Biochemist: The target is a bacterial DUF59 domain-containing protein, and the binder is a nanobody.

Target sequence: MRVSSADSEPTSAGEALPAVDARYPDETTPNTTDAIHAAIVEGIKTIYDPEIPVDIWQLGLIYGIEVNEDRTVYVRMTLTSPMCPTAQSLVGQVELAAREAPHVKDATVELVWEPPWTMDSMSEEARLLLGF

Starting nanobody: QVQLVESGGGLVQAGGSLRLSCAASGFTFDGGLRRWYRQAPGKEREWVAAITWLSGATYYADSVKGRFTISRDNAKNTVYLQMNSLKPEDTAVYYCNVLTVDSDRRLVEYWGQGTQVTVSA

This is the structural model for those sequences.
């Protein structure tokens, strides 16, 4: 009986791009909802807001990540402003990060406005880095 | 080469108003933050206000909310700080700041040389 080739193959698609290097380790991410959740968070940390130049995890744009038992993923996120011209790009990047995580079958991202984002939503580290 | 040039500082009586300008050159505008900081003698530099370049969202330190207004003119590559109801505690050198990401996705920060604001009692 042969194990699925997906669990032995590292992704090679991004290895030649040092500025956007999202690399899964050789060891396979465990097929548990907690491990998948952690992998999605690491992918999201590579996504930067073009107006406030901090990754969107530290910026506090991710309100929730649900990893279901059937390995579908649901992400709730917001933006720093409803007038943000890059809304579709950020949503698409989050969707891709969730879909590319190990064991994920499909992902849906919902853009929400409640509660509205404020500067208090940022991590303490990000506020100190930005000097707010 | 990037340059930030502040203007509009000066001496004003308490309760008065000033408008600071910061003109930027040598710089492409793909977004990022434009900010004002200030530093009073013997104190650490403190953040005052920020505006996002593309969307125009504004943010203020508690000490200036309701008195100061940050704005921008994208066509003139200029950011402004309207300072109303000035207090002696607003006396400081005011610095223009740009925080953005360059074409290599590196975080870059630029500072102006500062403009003095003095508010007399």
């Amino acid at each position: 009986m042969r194990v699925s080739s997906a669990d032995s193959e590292p992704t090679s698609a991004g290895e030649a791009l040092p500025a956007v290097d999202a690399r899964y380790p050789d060891e396979t991410t465990p097929n548990t909802t907690d491990a998948i959740h952690a992998a999605i968070v690491e992918g999201i940390k590579t996504i930067y807001d073009p107006e406030i130049p901090v990754d969107i995890w530290q910026l506090g744009l991710i309100y929730g990540i649900e990893v279901n038992e059937d390995r579908t993923v649901y992400v709730r996120m917001t933006l720093t402003s409803p007038m943000c011209p890059t809304a579709q790009s950020l949503v698409g990047q989050v969707e891709l990060a969730a879909r590319e995580a190990p064991h994920v079958k499909d992902a849906t991202v919902e853009l929400v406005w409640e509660p509205p984002w404020t500067m208090d939503s940022m991590s303490e580290e990000a506020r100190l880095l930005l000097g707010f | 080469q990037v340059q930030l040039v502040e203007s509009g500082g000066g001496l004003v009586q308490a309760g008065g108003s000033l408008r600071l300008s910061c003109a930027a050159s040598g710089f492409t505008f793909d977004g990022g933050l434009r900010r004002w900081y200030r530093q009073a003698p013997g104190k650490e530099r403190e953040w005052v206000a920020a505006i996002t370049w593309l969307s125009g969202a504004t943010y203020y330190a508690d000490s200036v909310k309701g008195r100061f207004t940050i704005s921008r003119d994208n066509a003139k590559n200029t950011v402004y700080l309207q300072m109303n109801s000035l207090k002696p505690e607003d006396t400081a050198v005011y610095y223009c700041n740009v925080l953005t990401v360059d074409s290599d996705r590196r975080l870059v920060e630029y500072w102006g040389q500062g403009t003095q604001v003095t508010v007399s009692a």

Where is the site?

Structural biologist: It spans the target's loops around E51, T80 and W117, helical residues such as M119 and L130, and the terminal F132. Numbering runs sequentially along each chain, with no antibody scheme. All structures and binding effects here are computed rather than measured. Each variant is compared with the best design so far, the template.

Biochemist: Is Y59I, in CDR2, likely to make the binder stickier?

Structural biologist: No, predicted binding is about unchanged, so the template stays. Tyrosine lies against target W117 and M119, whereas isoleucine meets target M119 and F132. Trading one hydrophobic contact for another may roughly balance out.

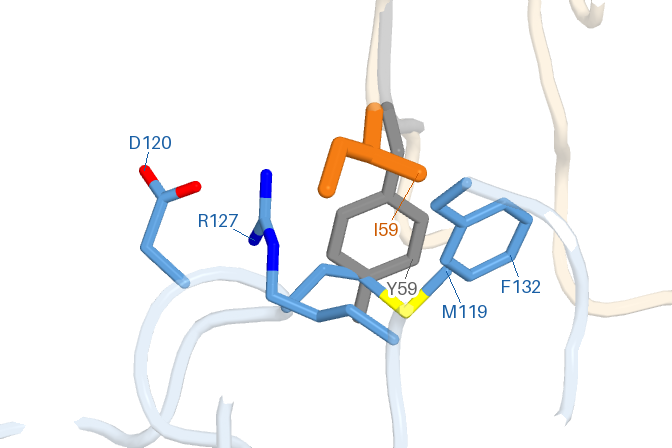
Y59I near target M119 and F132, with the old binder overlaid on the new pose, the old side chain gray, the new one orange and target residues blue. Here and below, any dashes link polar atoms that lie close in one sampled model; the description keeps to bonds found in a majority of the models.

Biochemist: Does the nanobody bind better with R35K, in CDR1?

Structural biologist: Yes, it is predicted to, and R35K enters the template. Both residues hydrogen-bond to the backbone of target L130, but lysine also rests against target F132. Binder Y37 gains a hydrogen bond to the target's G131 backbone, and binder L99 reaches target L130, although binder V101 loses target P53. Lysine's smaller charged tip may let the target's tail settle closer.

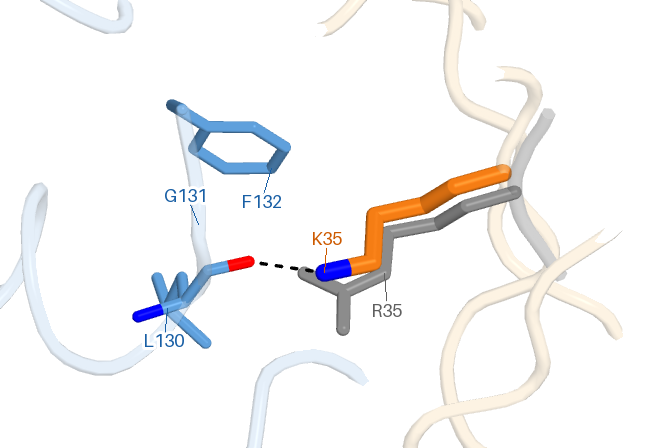
R35K beside target L130, G131 and F132.

Biochemist: Suppose L107Y is introduced in CDR3. What happens to binding?

Structural biologist: Little change is expected, and the template keeps leucine. Tyrosine preserves the contacts with target P53 and L129 and adds a hydrogen bond to that proline's backbone. The pose also shifts, and the extra bond brings no evident benefit.

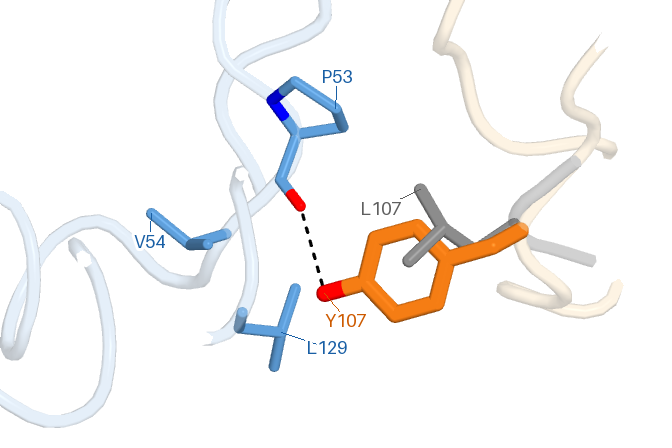
L107Y beside target P53, V54 and L129.

Biochemist: Is W53I, in CDR2, likely to harm binding?

Structural biologist: No, it is predicted to be neutral and is not carried forward. Tryptophan only grazes target E51, while isoleucine hydrogen-bonds to it through the binder's backbone. The large ring apparently contributes little.

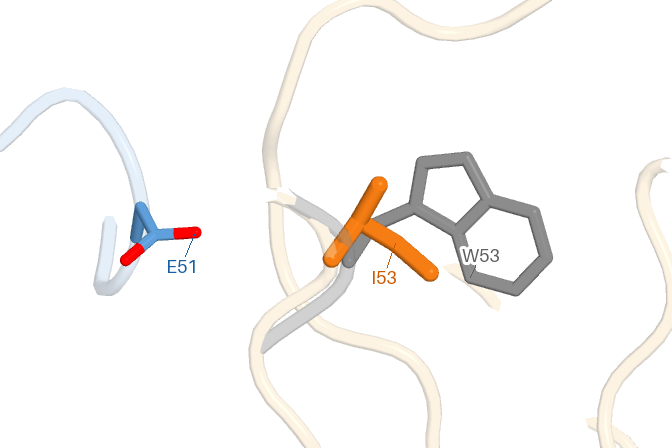
W53I beside target E51.

Biochemist: Does the Y59M/L107Y variant gain or lose affinity against the template?

Structural biologist: It gains a great deal of predicted affinity and becomes the template. Methionine keeps target M119 and exchanges target W117 for F132, while the new tyrosine again bonds to the backbone of target P53. Binder S55 also picks up target S81 and C84, and binder A57 meets target T80. Since L107Y alone changes little, the gain points to Y59M, by itself or together with the tyrosine. Flexible methionine may fit this hydrophobic patch especially well.

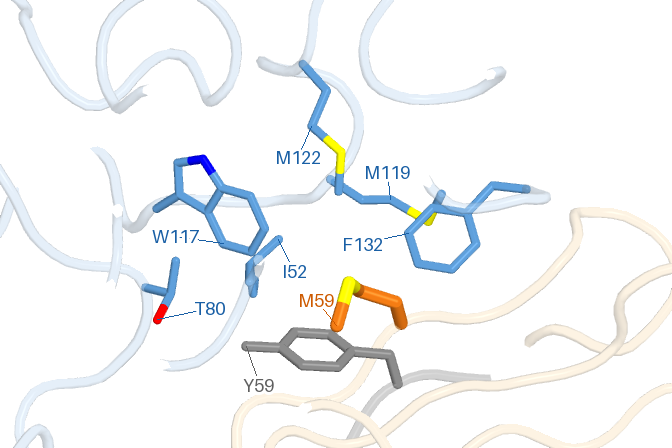
Y59M among target W117, M119, M122 and F132.

Biochemist: Is V101L, in CDR3, likely to make the binder stickier?

Structural biologist: No, modelled binding stays about level, and valine remains. Both side chains touch target P53. The longer leucine also reaches target Y48, but that added contact seems to matter little.

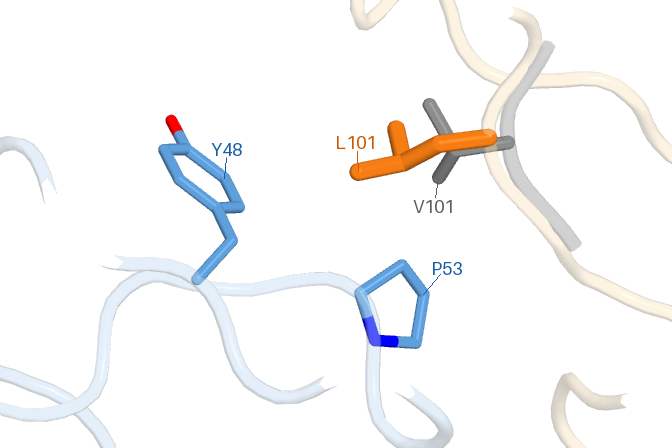
V101L beside target Y48 and P53.

Biochemist: Does it bind better with L99W, also in CDR3?

Structural biologist: No, the prediction is worse, so leucine stays. Tryptophan retains target P53 and L130 and adds L129. However, binder Y107 loses its hydrogen bond to target P53, and binder S55 loses target C84. The bulky ring may push other parts of the interface out of place.

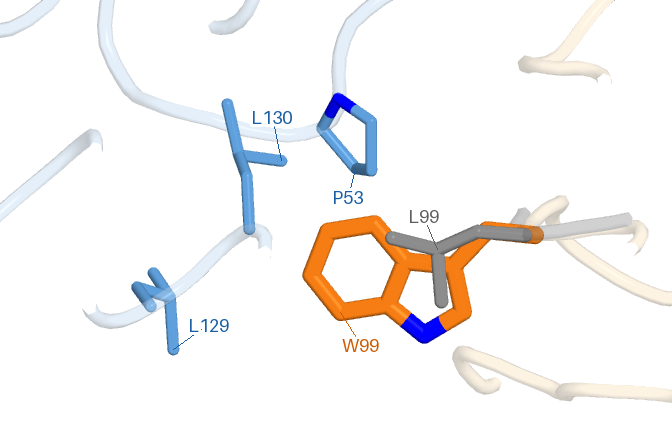
L99W beside target P53, L129 and L130.

Biochemist: Suppose L33T/S55T is introduced, changing CDR1 and CDR2. What happens?

Structural biologist: Binding is predicted to weaken greatly, and neither mutation is kept. In the template, L33 sits against target I52, while S55 hydrogen-bonds to target E51 and S81 and touches C84. The variant cannot be placed reliably on the target, so its contacts are unknown. Threonine might offer too little hydrophobic surface at 33 or crowd the bonds at 55, but the effects cannot be separated.

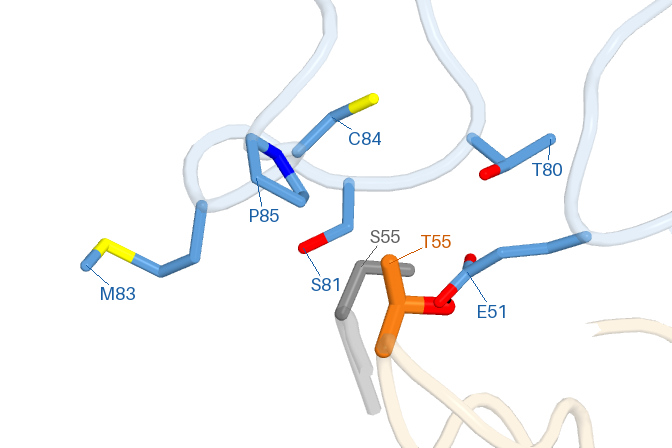
S55T near target E51, S81 and C84.

Biochemist: Is R105V/Y107I, in CDR3, likely to be harmful?

Structural biologist: Yes, computed binding weakens, and the template stands. Arginine's glancing contact with target Y48 gives way to a valine with no lasting partner. Isoleucine still touches target P53 but loses target L129 and, lacking a hydroxyl, the tyrosine's hydrogen bond. Either mutation could contribute.

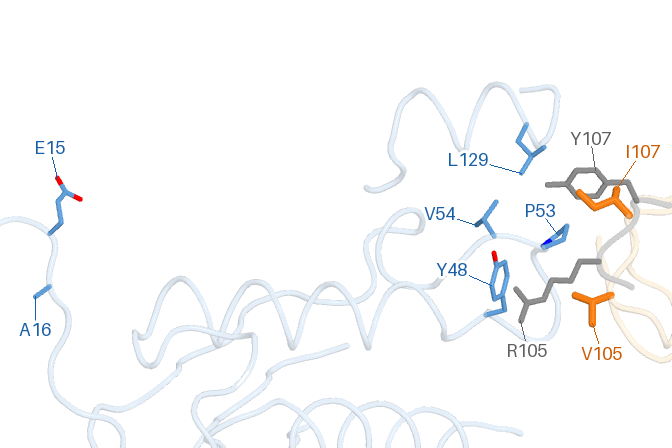
R105V/Y107I near target Y48, P53 and L129.

Biochemist: Does the M59L variant gain or lose affinity?

Structural biologist: It loses a great deal of predicted affinity, so methionine stays. Leucine keeps target M119 and F132 and even adds W117, so the contacts do not explain the drop. Perhaps the patch suits an unbranched chain, which would also fit isoleucine doing no better than tyrosine in the starting design.

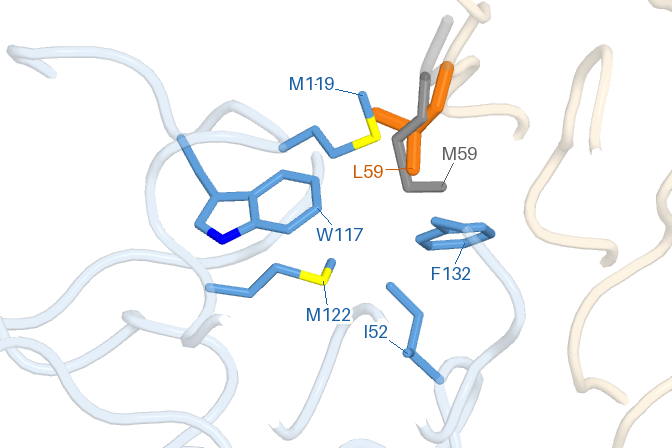
M59L among target W117, M119, M122 and F132.

Biochemist: Is A57V, in CDR2, likely to make the binder stickier?

Structural biologist: Yes, it is predicted to be stickier, and A57V joins the template. Alanine touches target T80, while valine covers both T80 and S81. Its extra methyl groups may fill space against this loop, apparently outweighing binder S55's loss of a backbone hydrogen bond to target S81 and a contact with C84.

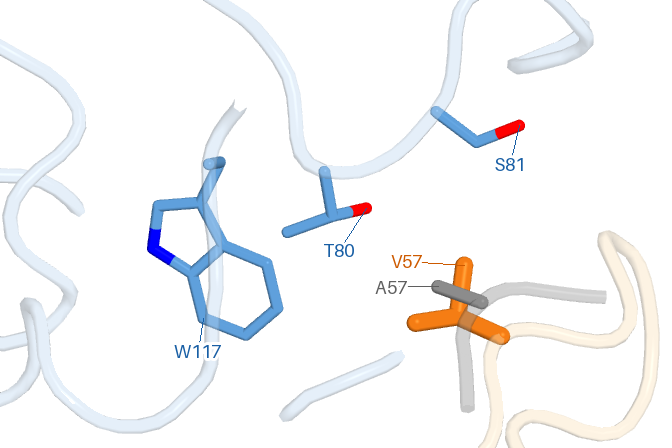
A57V beside target T80, S81 and W117.

Biochemist: Does it bind better with L99E/Y107T?

Structural biologist: No, predicted binding is worse, and the pair is dropped. Glutamate keeps target P53 but loses L130. Threonine holds no stable contact, giving up the tyrosine's packing and hydrogen bond at target P53. A charge beside nonpolar residues and a shorter reach are both plausible costs.

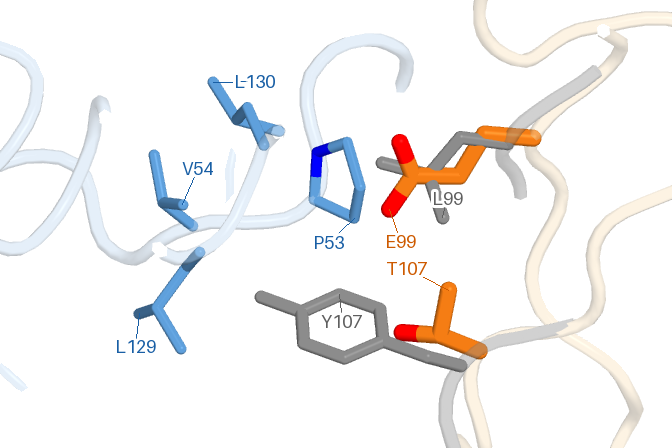
L99E/Y107T near target P53, L129 and L130.

Biochemist: Suppose W53I is introduced into the present template. What happens?

Structural biologist: Again little change is predicted, and tryptophan stays. A faint contact with target E51 becomes a hydrogen bond from the binder's backbone, this time with a shift in pose. The mutation seems tolerated in both backgrounds.

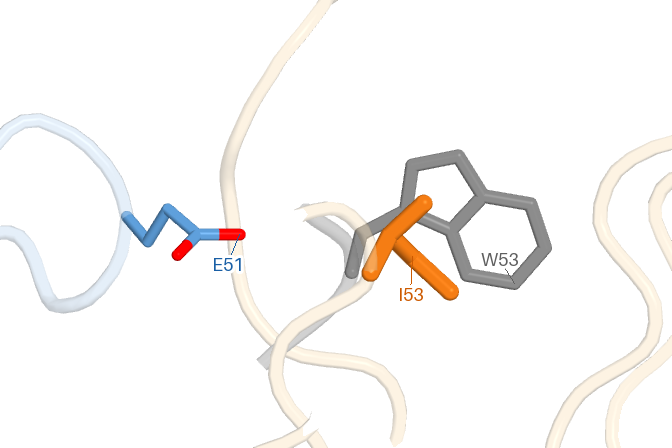
W53I beside target E51, with the old binder overlaid on the new pose.

Biochemist: Is K35R/R105G likely to harm binding?

Structural biologist: Yes, it is predicted to, so the template holds. Arginine at 35 keeps the bond to the target's L130 backbone but loses target F132. Binder Y37's bond to target G131 and binder L99's contact with target L130 vanish too. This undoes the contacts gained with R35K, suggesting that the reversal matters, though glycine at 105 also gives up target Y48 and may share the cost.

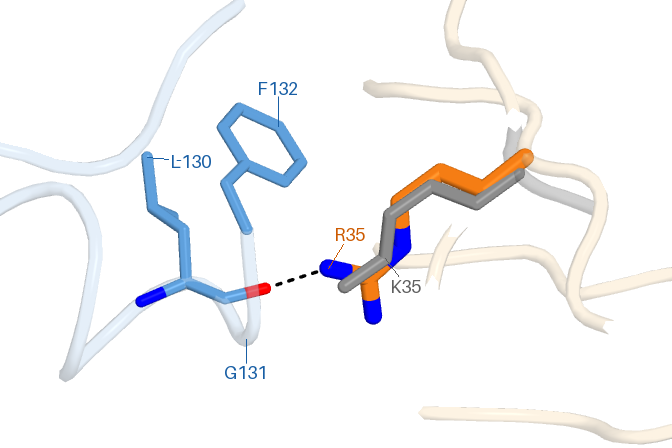
K35R beside target L130, G131 and F132.

Biochemist: Does the V57S variant gain or lose affinity?

Structural biologist: It loses predicted affinity, and valine is retained. Serine still touches target T80 and adds a hydrogen bond to its backbone, but loses target S81. That bond may not repay the lost packing and the cost of taking a hydroxyl out of water.

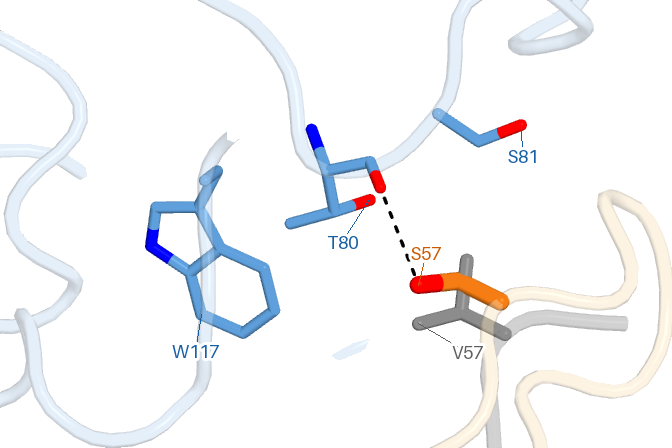
V57S beside target T80, S81 and W117.

Biochemist: Which design is best overall?

Structural biologist: The R35K/A57V/Y59M/L107Y variant, which has a confidently modelled interface and is predicted to bind far better than the starting nanobody.

Its sequence: QVQLVESGGGLVQAGGSLRLSCAASGFTFDGGLRKWYRQAPGKEREWVAAITWLSGVTMYADSVKGRFTISRDNAKNTVYLQMNSLKPEDTAVYYCNVLTVDSDRRYVEYWGQGTQVTVSA

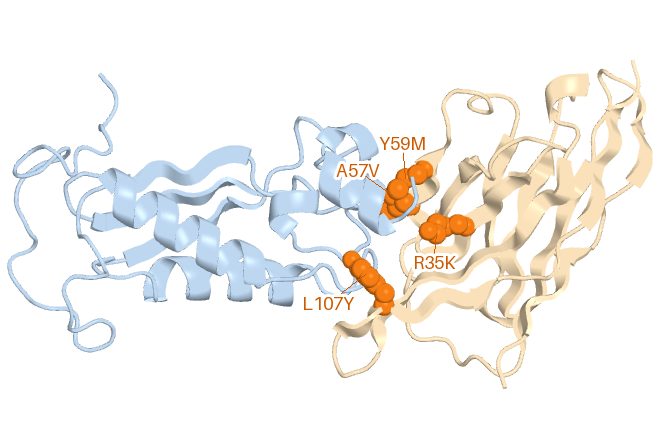
The final complex, with the target pale blue, the binder pale orange and the side chains of R35K/A57V/Y59M/L107Y as orange spheres.

Biochemist: What does this target want from a binder?

Structural biologist: The predictions favor a close fit around target M119 and F132, with methionine at binder position 59, and lysine at 35 and tyrosine at 37 bonding to the backbone of the target's tail. They prefer a compact hydrophobic valine at 57 against target T80 and S81, and leucine at 99 against target P53 and L130. The favored design also has binder S55 bonding to target E51, and binder L33 and Y107 against target P53, though losses at those positions appear only in double mutations.

They disfavor leucine at 59, serine at 57, tryptophan at 99 and arginine at 35, and, less certainly, a charge at 99. Side-chain shape appears to matter more than simply adding a contact or a hydrogen bond.